Client: The target is RnhA, a protein from Thermoplasmata, and the site is a mostly helical surface with adjoining loops.

The target sequence: MYQIFSDGGSRGNPGPSAYAIVVTKDDKVIFKGSEYLGINTNNYAEYRGLIAGLTKAIELKAENVDFIMDSQLVIKQMNGEYKVKAENIKNLYLDAKALSSMIPNIRFRNVRRTEMLIPMADALLNIELDNHQ

The starting nanobody: EVQLVESGGGLVQPGRSLTLSCAASGFTIGGWILGWYRQAPGKQRELVAAIYDDRTKYADSVKGRFTISRDNAKNSIYLQMNSLRPEDTALYYCAARNLRRYLPFYWGQGTQVTVSS

How do they meet?

Consultant: Structures and outcomes here are computational predictions, with no experiments behind them. Numbering is sequential along each chain, not by antibody convention. The binder's CDR2 faces target Ile58, Lys61 and Glu63, its framework covers target Ala98 and Ser101, and CDR3 lies across the helices bearing target Thr55 and Asp95. Edits are all in the binder, and only predicted improvements enter the working design.

Client: True or false: in the first trial, Lys57Val, Arg97Ala and Phe105Tyr change binding very little.

Consultant: True, by prediction, so the start remains the working design. Ala97 gives up a salt bridge to target Asp95, but binder Trp107 gains a hydrogen bond there, perhaps compensating. Tyr105 keeps phenylalanine's contacts, and Val57, like lysine, only grazes the target.

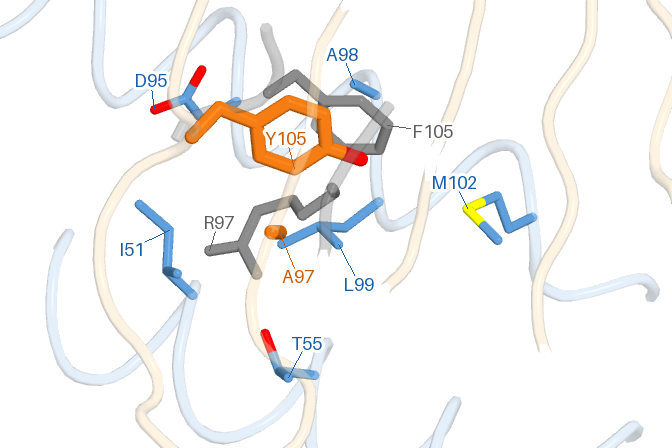
Phe105Tyr and Arg97Ala near target Asp95, Ala98 and Leu99, with old side chains gray, new ones orange and target residues blue. Here and below, any dashes link polar atoms that lie close in one sampled model; the text goes by what most predictions agree on, which may be fewer bonds.

Client: Will Arg97Phe let the binder engage more strongly?

Consultant: No, less strongly, the prediction says, and it is dropped. Arginine rests against target Asp95 and Leu99 and pairs with the aspartate's charge, which phenylalanine cannot do. The edited binder cannot be placed reliably, so the cause is uncertain.

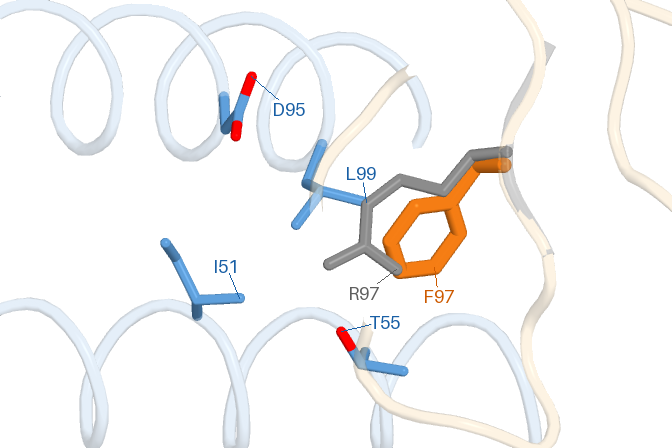
Arg97Phe near target Thr55, Asp95 and Leu99.

Client: Is this binder improved by Lys57Arg?

Consultant: It appears so in the model, and Arg57 is kept. In CDR2, lysine merely brushes target residues 101 to 104. Arginine hydrogen-bonds to the backbone of target Ser101 and lies against target Met102 and Pro104. Its broad, flat tip plausibly suits this helix end.

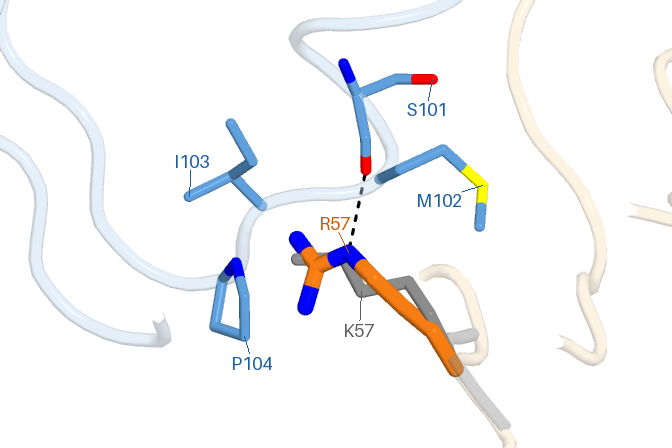
Lys57Arg beside target Ser101, Met102 and Pro104.

Client: Tighter or looser binding after Arg57Lys, Arg97Leu and Leu99Val?

Consultant: Much looser, as computed. Lys57 loses the hydrogen bond to target Ser101, Leu97 forfeits the salt bridge to target Asp95, and the shorter Val99 no longer reaches target Ile58. Binder Tyr37 also loses its hydrogen bonds. No single edit can be blamed.

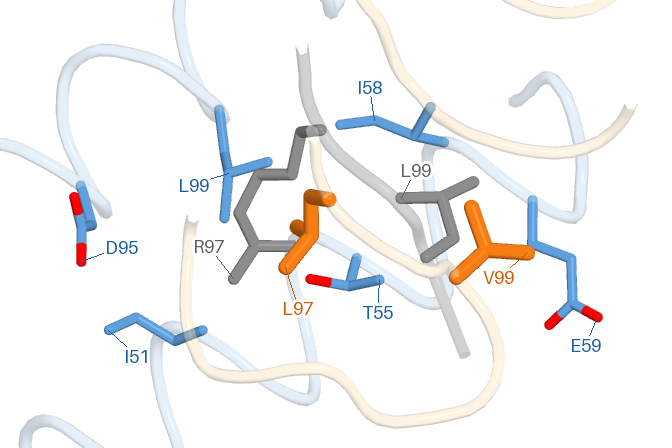
Arg97Leu and Leu99Val among target Thr55, Ile58, Glu59 and Asp95.

Client: Say what Arg55Gln does to the interaction.

Consultant: Nothing notable; the predicted interaction holds, and Arg55 stays. Glutamine still touches target Lys61, but lacks arginine's hydrogen bond to that backbone and its salt bridge with target Glu63. Those CDR2 links seem dispensable, perhaps because water competes for them.

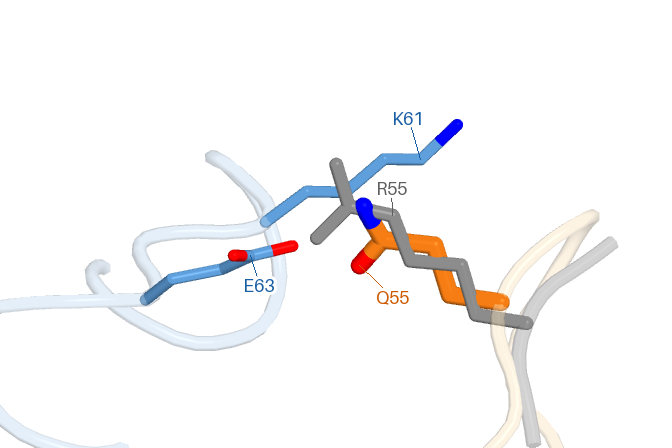
Arg55Gln beside target Lys61 and Glu63.

Client: How would Tyr102Gly, Leu103Pro and Pro104His change the interaction?

Consultant: They are predicted to strengthen it, and these CDR3 edits all carry forward. Gly102 surrenders tyrosine's contacts with target Arg48 and Ile51, but Pro103 meets Arg48, where leucine had no lasting contact. His104 keeps proline's contact with target Asp95, adds a hydrogen bond to it and reaches target Leu92. Binder Arg97 loses its salt bridge to that aspartate. The loop seems to redistribute its grip, and the credit is shared.

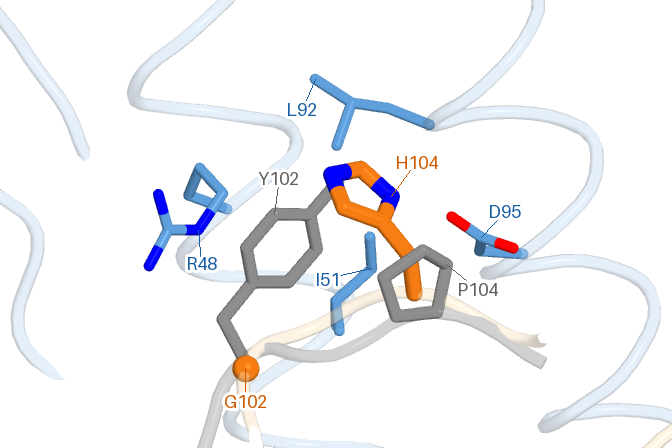
Pro104His and Tyr102Gly near target Arg48, Ile51, Leu92 and Asp95.

Client: True or false: Ile33Leu, Arg57Lys and His104Pro change binding very little.

Consultant: False; predicted binding deteriorates sharply. Binder residue 33, in CDR1, moves from target Met102 to Asp95, suggesting a shifted pose. Lys57 loses the hydrogen bond to target Ser101, and the restored proline lets go of target Leu92 and Asp95. Any of these could contribute.

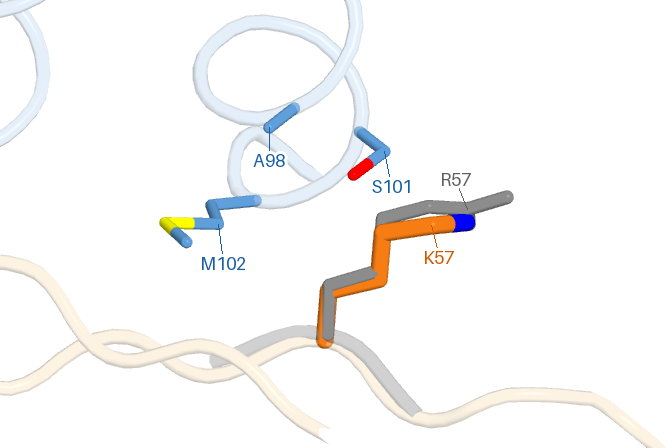
Arg57Lys near target Ala98, Ser101 and Met102, with the old binder laid onto the new pose.

Client: Will Arg97Phe let the present working design engage more strongly?

Consultant: Yes, more strongly in this prediction, and Phe97 is adopted. Arginine here offers just a hydrogen bond to target Thr55, whereas the ring nestles against target Thr55 and Leu99. The same edit hurts the starting design. A likely difference is that binder His104 now serves target Asp95, and arginine has no salt bridge left to lose.

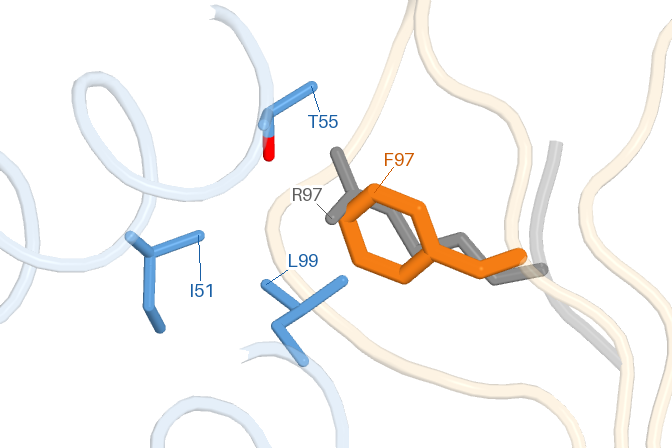
Arg97Phe beside target Ile51, Thr55 and Leu99.

Client: Is the binder improved by Asn98Asp?

Consultant: It appears not; computed binding is about the same, so Asn98 stays. Neither side chain at this CDR3 position holds a contact with the target, which may explain it. Binder Tyr37 gains a hydrogen bond to target Ser101 without evident benefit.

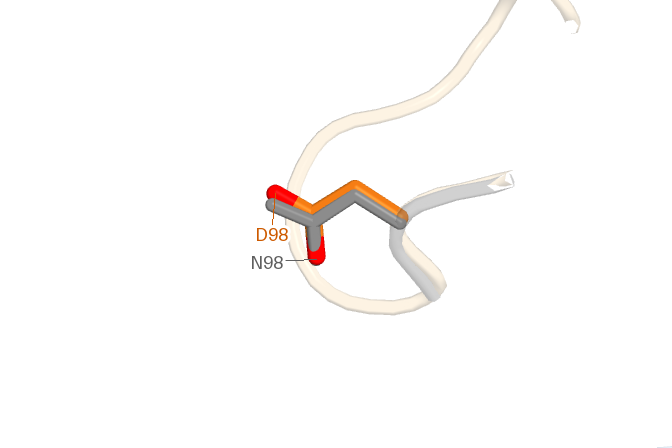
Asn98Asp, with no target residue close enough to draw.

Client: Tighter or looser after Phe97Ile?

Consultant: Far looser, by prediction. Isoleucine still meets target Leu99 but misses target Thr55. Binder Pro103 and His104 both part from target Leu92, and Pro103 from target Arg48 too. Being hydrophobic seems insufficient; the larger ring may brace CDR3 against both helices.

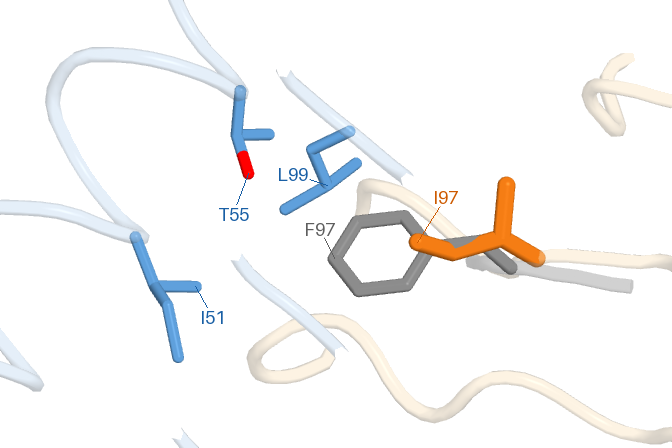
Phe97Ile beside target Ile51, Thr55 and Leu99.

Client: Say what Arg57Ser and His104Tyr do to the interaction.

Consultant: They greatly loosen it in the model. Serine preserves the hydrogen bond to target Ser101 but no longer covers target Met102 and Pro104. Tyr104 stays on target Leu92, yet bonds to target Tyr44 instead of Asp95, perhaps being too long for histidine's role. Binder Asp54 also loses its salt bridge with target Lys61. The edits' effects cannot be separated.

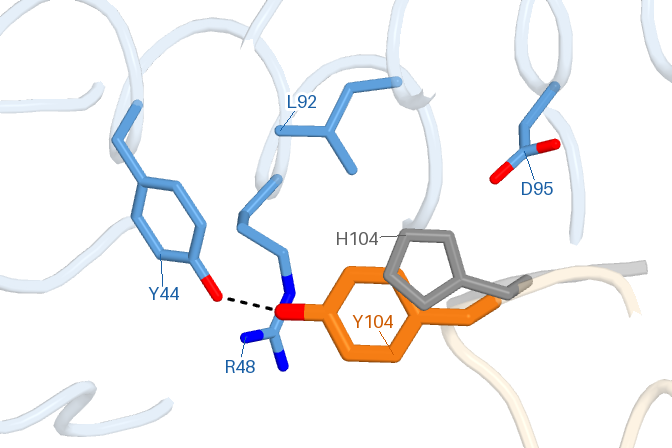
His104Tyr among target Tyr44, Arg48, Leu92 and Asp95.

Client: How would Ile33Leu alone change the interaction?

Consultant: It likely wouldn't, going by the prediction, so it is set aside. Leucine keeps contact with target Met102 and leaves target Ile58, which binder Leu99 picks up. That looks like an even exchange of hydrophobic contact.

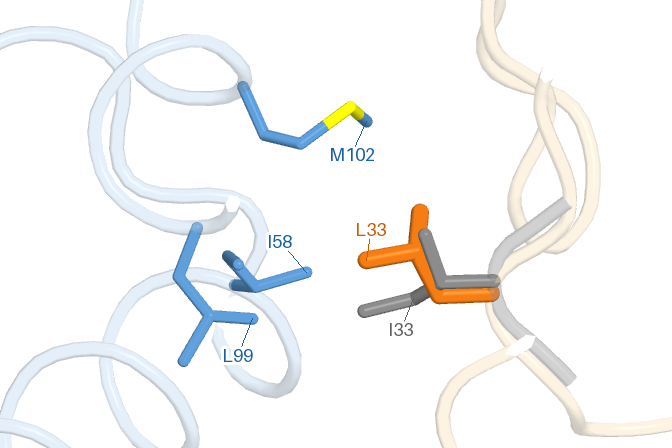
Ile33Leu near target Ile58, Leu99 and Met102.

Client: True or false: Arg57Ile changes binding very little.

Consultant: True, as modelled, and Arg57 remains. Isoleucine loses the hydrogen bond to target Ser101 and the contact with target Pro104, but still leans on target Met102. Covering that methionine may matter more here than charge or hydrogen bonding.

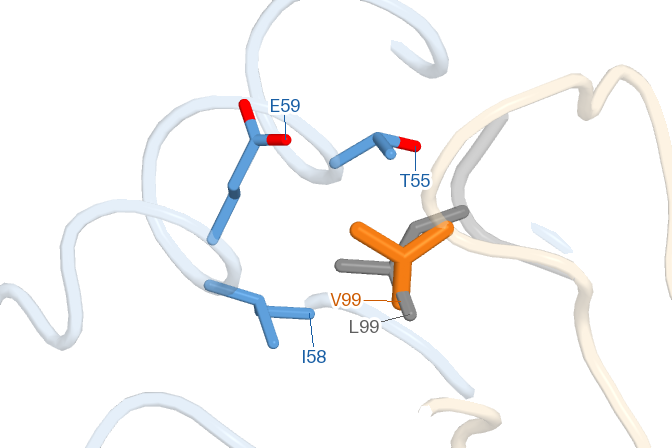
Leu99Val near target Thr55, Ile58 and Glu59.

Client: That view shows Leu99Val, from the trial with His104Gly that precedes Arg57Ile on the same working design. Will that pair let the binder engage more strongly?

Consultant: No, far less strongly, by prediction. Val99 keeps target Glu59 but falls short of target Thr55. Gly104, lacking a side chain, loses target Leu92 and the hydrogen bond to target Asp95. Both edits strip contact from CDR3, and either could be responsible. Neither this pair nor Arg57Ile carries forward.

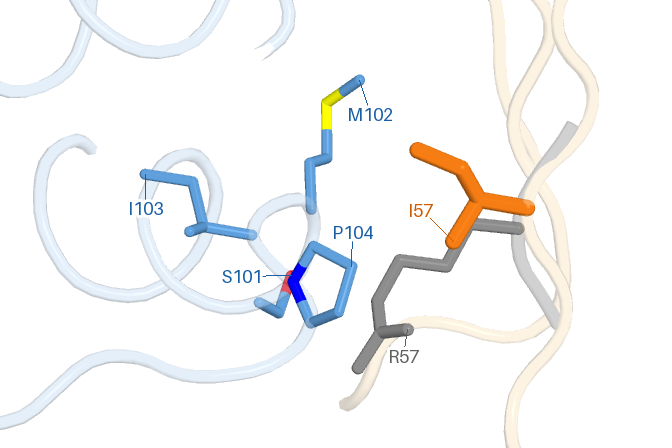
Arg57Ile beside target Ser101, Met102 and Pro104.

Client: Is the binder improved by Tyr52Asn, Phe97Tyr and Pro103Asn?

Consultant: It appears not; predicted binding worsens greatly. Asn52 abandons target Ile58, and Asn103 keeps target Arg48 but loses Ile51 and Leu92. Binder Asp53 also loses its salt bridge with target Lys61. Tyr97 retains the ring contacts and adds a hydrogen bond to target Thr55. Small polar groups facing hydrophobic surface are a plausible cause, though the tyrosine cannot be cleared.

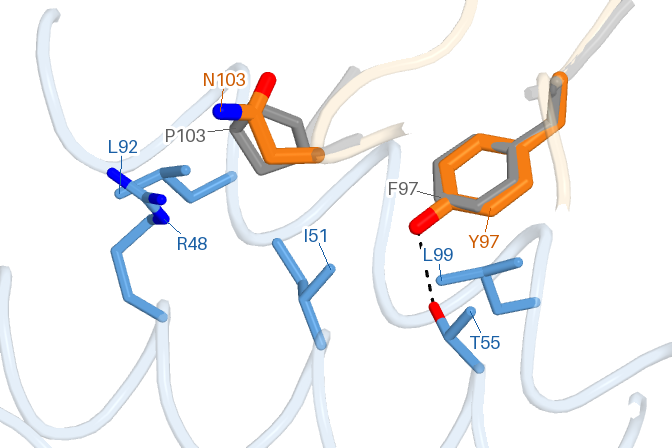
Phe97Tyr and Pro103Asn among target Arg48, Ile51, Thr55 and Leu92.

Client: Tighter or looser after Ile33Leu with Thr56Ile?

Consultant: Tighter, as computed, and both are kept. Leu33 again holds target Met102 while binder Leu99 takes over target Ile58. Since Ile33Leu alone is neutral, Thr56Ile appears to make the difference, by itself or in combination. Neither threonine nor isoleucine at this CDR2 position has a lasting target contact, so the contacts don't explain the gain.

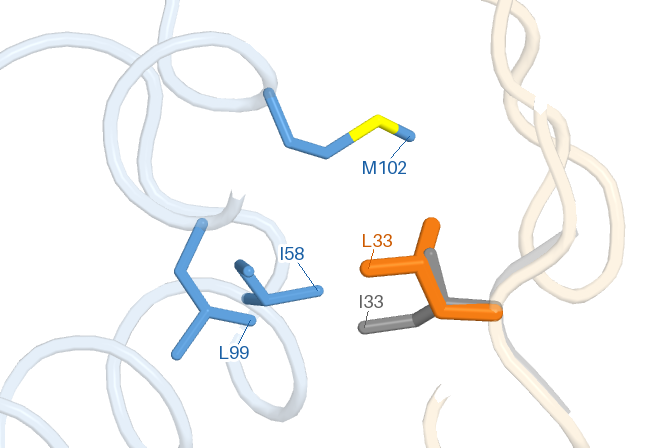
Ile33Leu beside target Ile58, Leu99 and Met102.

Client: Say what Phe97Asn does to the interaction.

Consultant: It loosens the predicted interaction severely. Asparagine leaves target Thr55 and scarcely reaches target Leu99, while binder His104 loses target Leu92 and Asp95. A small polar amide probably cannot fill the ring's space.

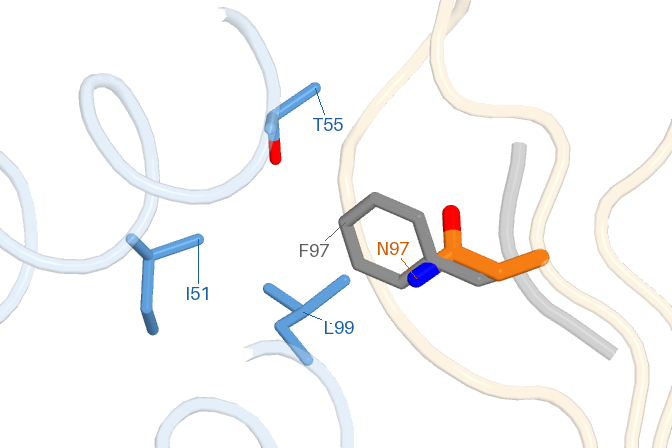
Phe97Asn near target Ile51, Thr55 and Leu99.

Client: How would Phe97Leu change it?

Consultant: It is expected to weaken it greatly. Like isoleucine, leucine here keeps target Leu99 but misses Thr55, and binder His104 again slips from target Leu92. This supports the idea that the ring props up the surrounding loop.

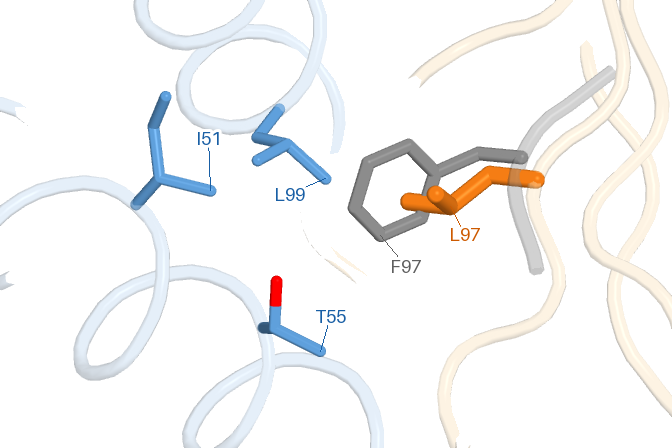
Phe97Leu near target Ile51, Thr55 and Leu99.

Client: Which design comes out best?

Consultant: The one carrying Ile33Leu, Thr56Ile, Lys57Arg, Arg97Phe, Tyr102Gly, Leu103Pro and Pro104His. It is predicted to bind far better than the start, with a confidently modelled interface.

Its sequence: EVQLVESGGGLVQPGRSLTLSCAASGFTIGGWLLGWYRQAPGKQRELVAAIYDDRIRYADSVKGRFTISRDNAKNSIYLQMNSLRPEDTALYYCAAFNLRRGPHFYWGQGTQVTVSS

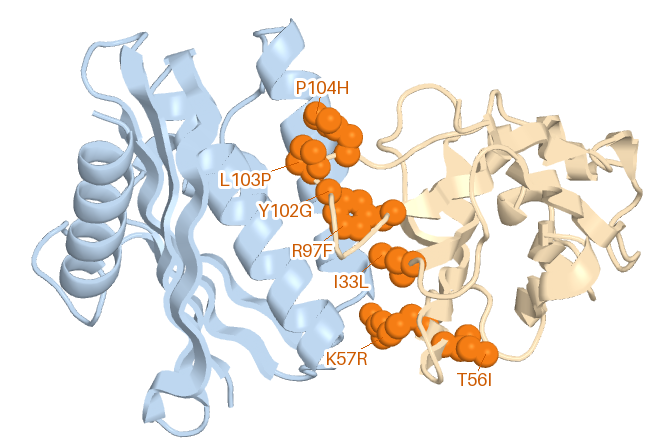
The final complex, target pale blue and binder pale orange, with side chains that differ from the start as orange spheres.

Client: So what does this target want from a binder?

Consultant: The predictions favor a CDR3 spanning both helices. That means Phe97 against target Thr55 and Leu99, leucine at binder 99 across target Thr55, Ile58 and Glu59, Pro103 on target Arg48, and His104 and the Phe105 backbone hydrogen-bonding to target Asp95. Phe97 depends on context, helping once Arg57 and the remodelled loop are present.

Around target Met102, they favor isoleucine or leucine at binder 33 and arginine at binder 57, where isoleucine does about as well. Ile56 helps alongside Leu33 for unclear reasons. The best design also retains Tyr52 on target Ile58, Asp53 and Asp54 paired with target Lys61, and framework Tyr37 and Trp107 on target Ala98, though none is tested alone. Binder positions 55 and 98 tolerate the edits tried.

In the final loop, the predictions argue against isoleucine, leucine or asparagine at 97. They also discourage shortening binder Leu99, replacing His104, or putting small polar residues at binder 52, 57 or 103, though those warnings rest on combined edits.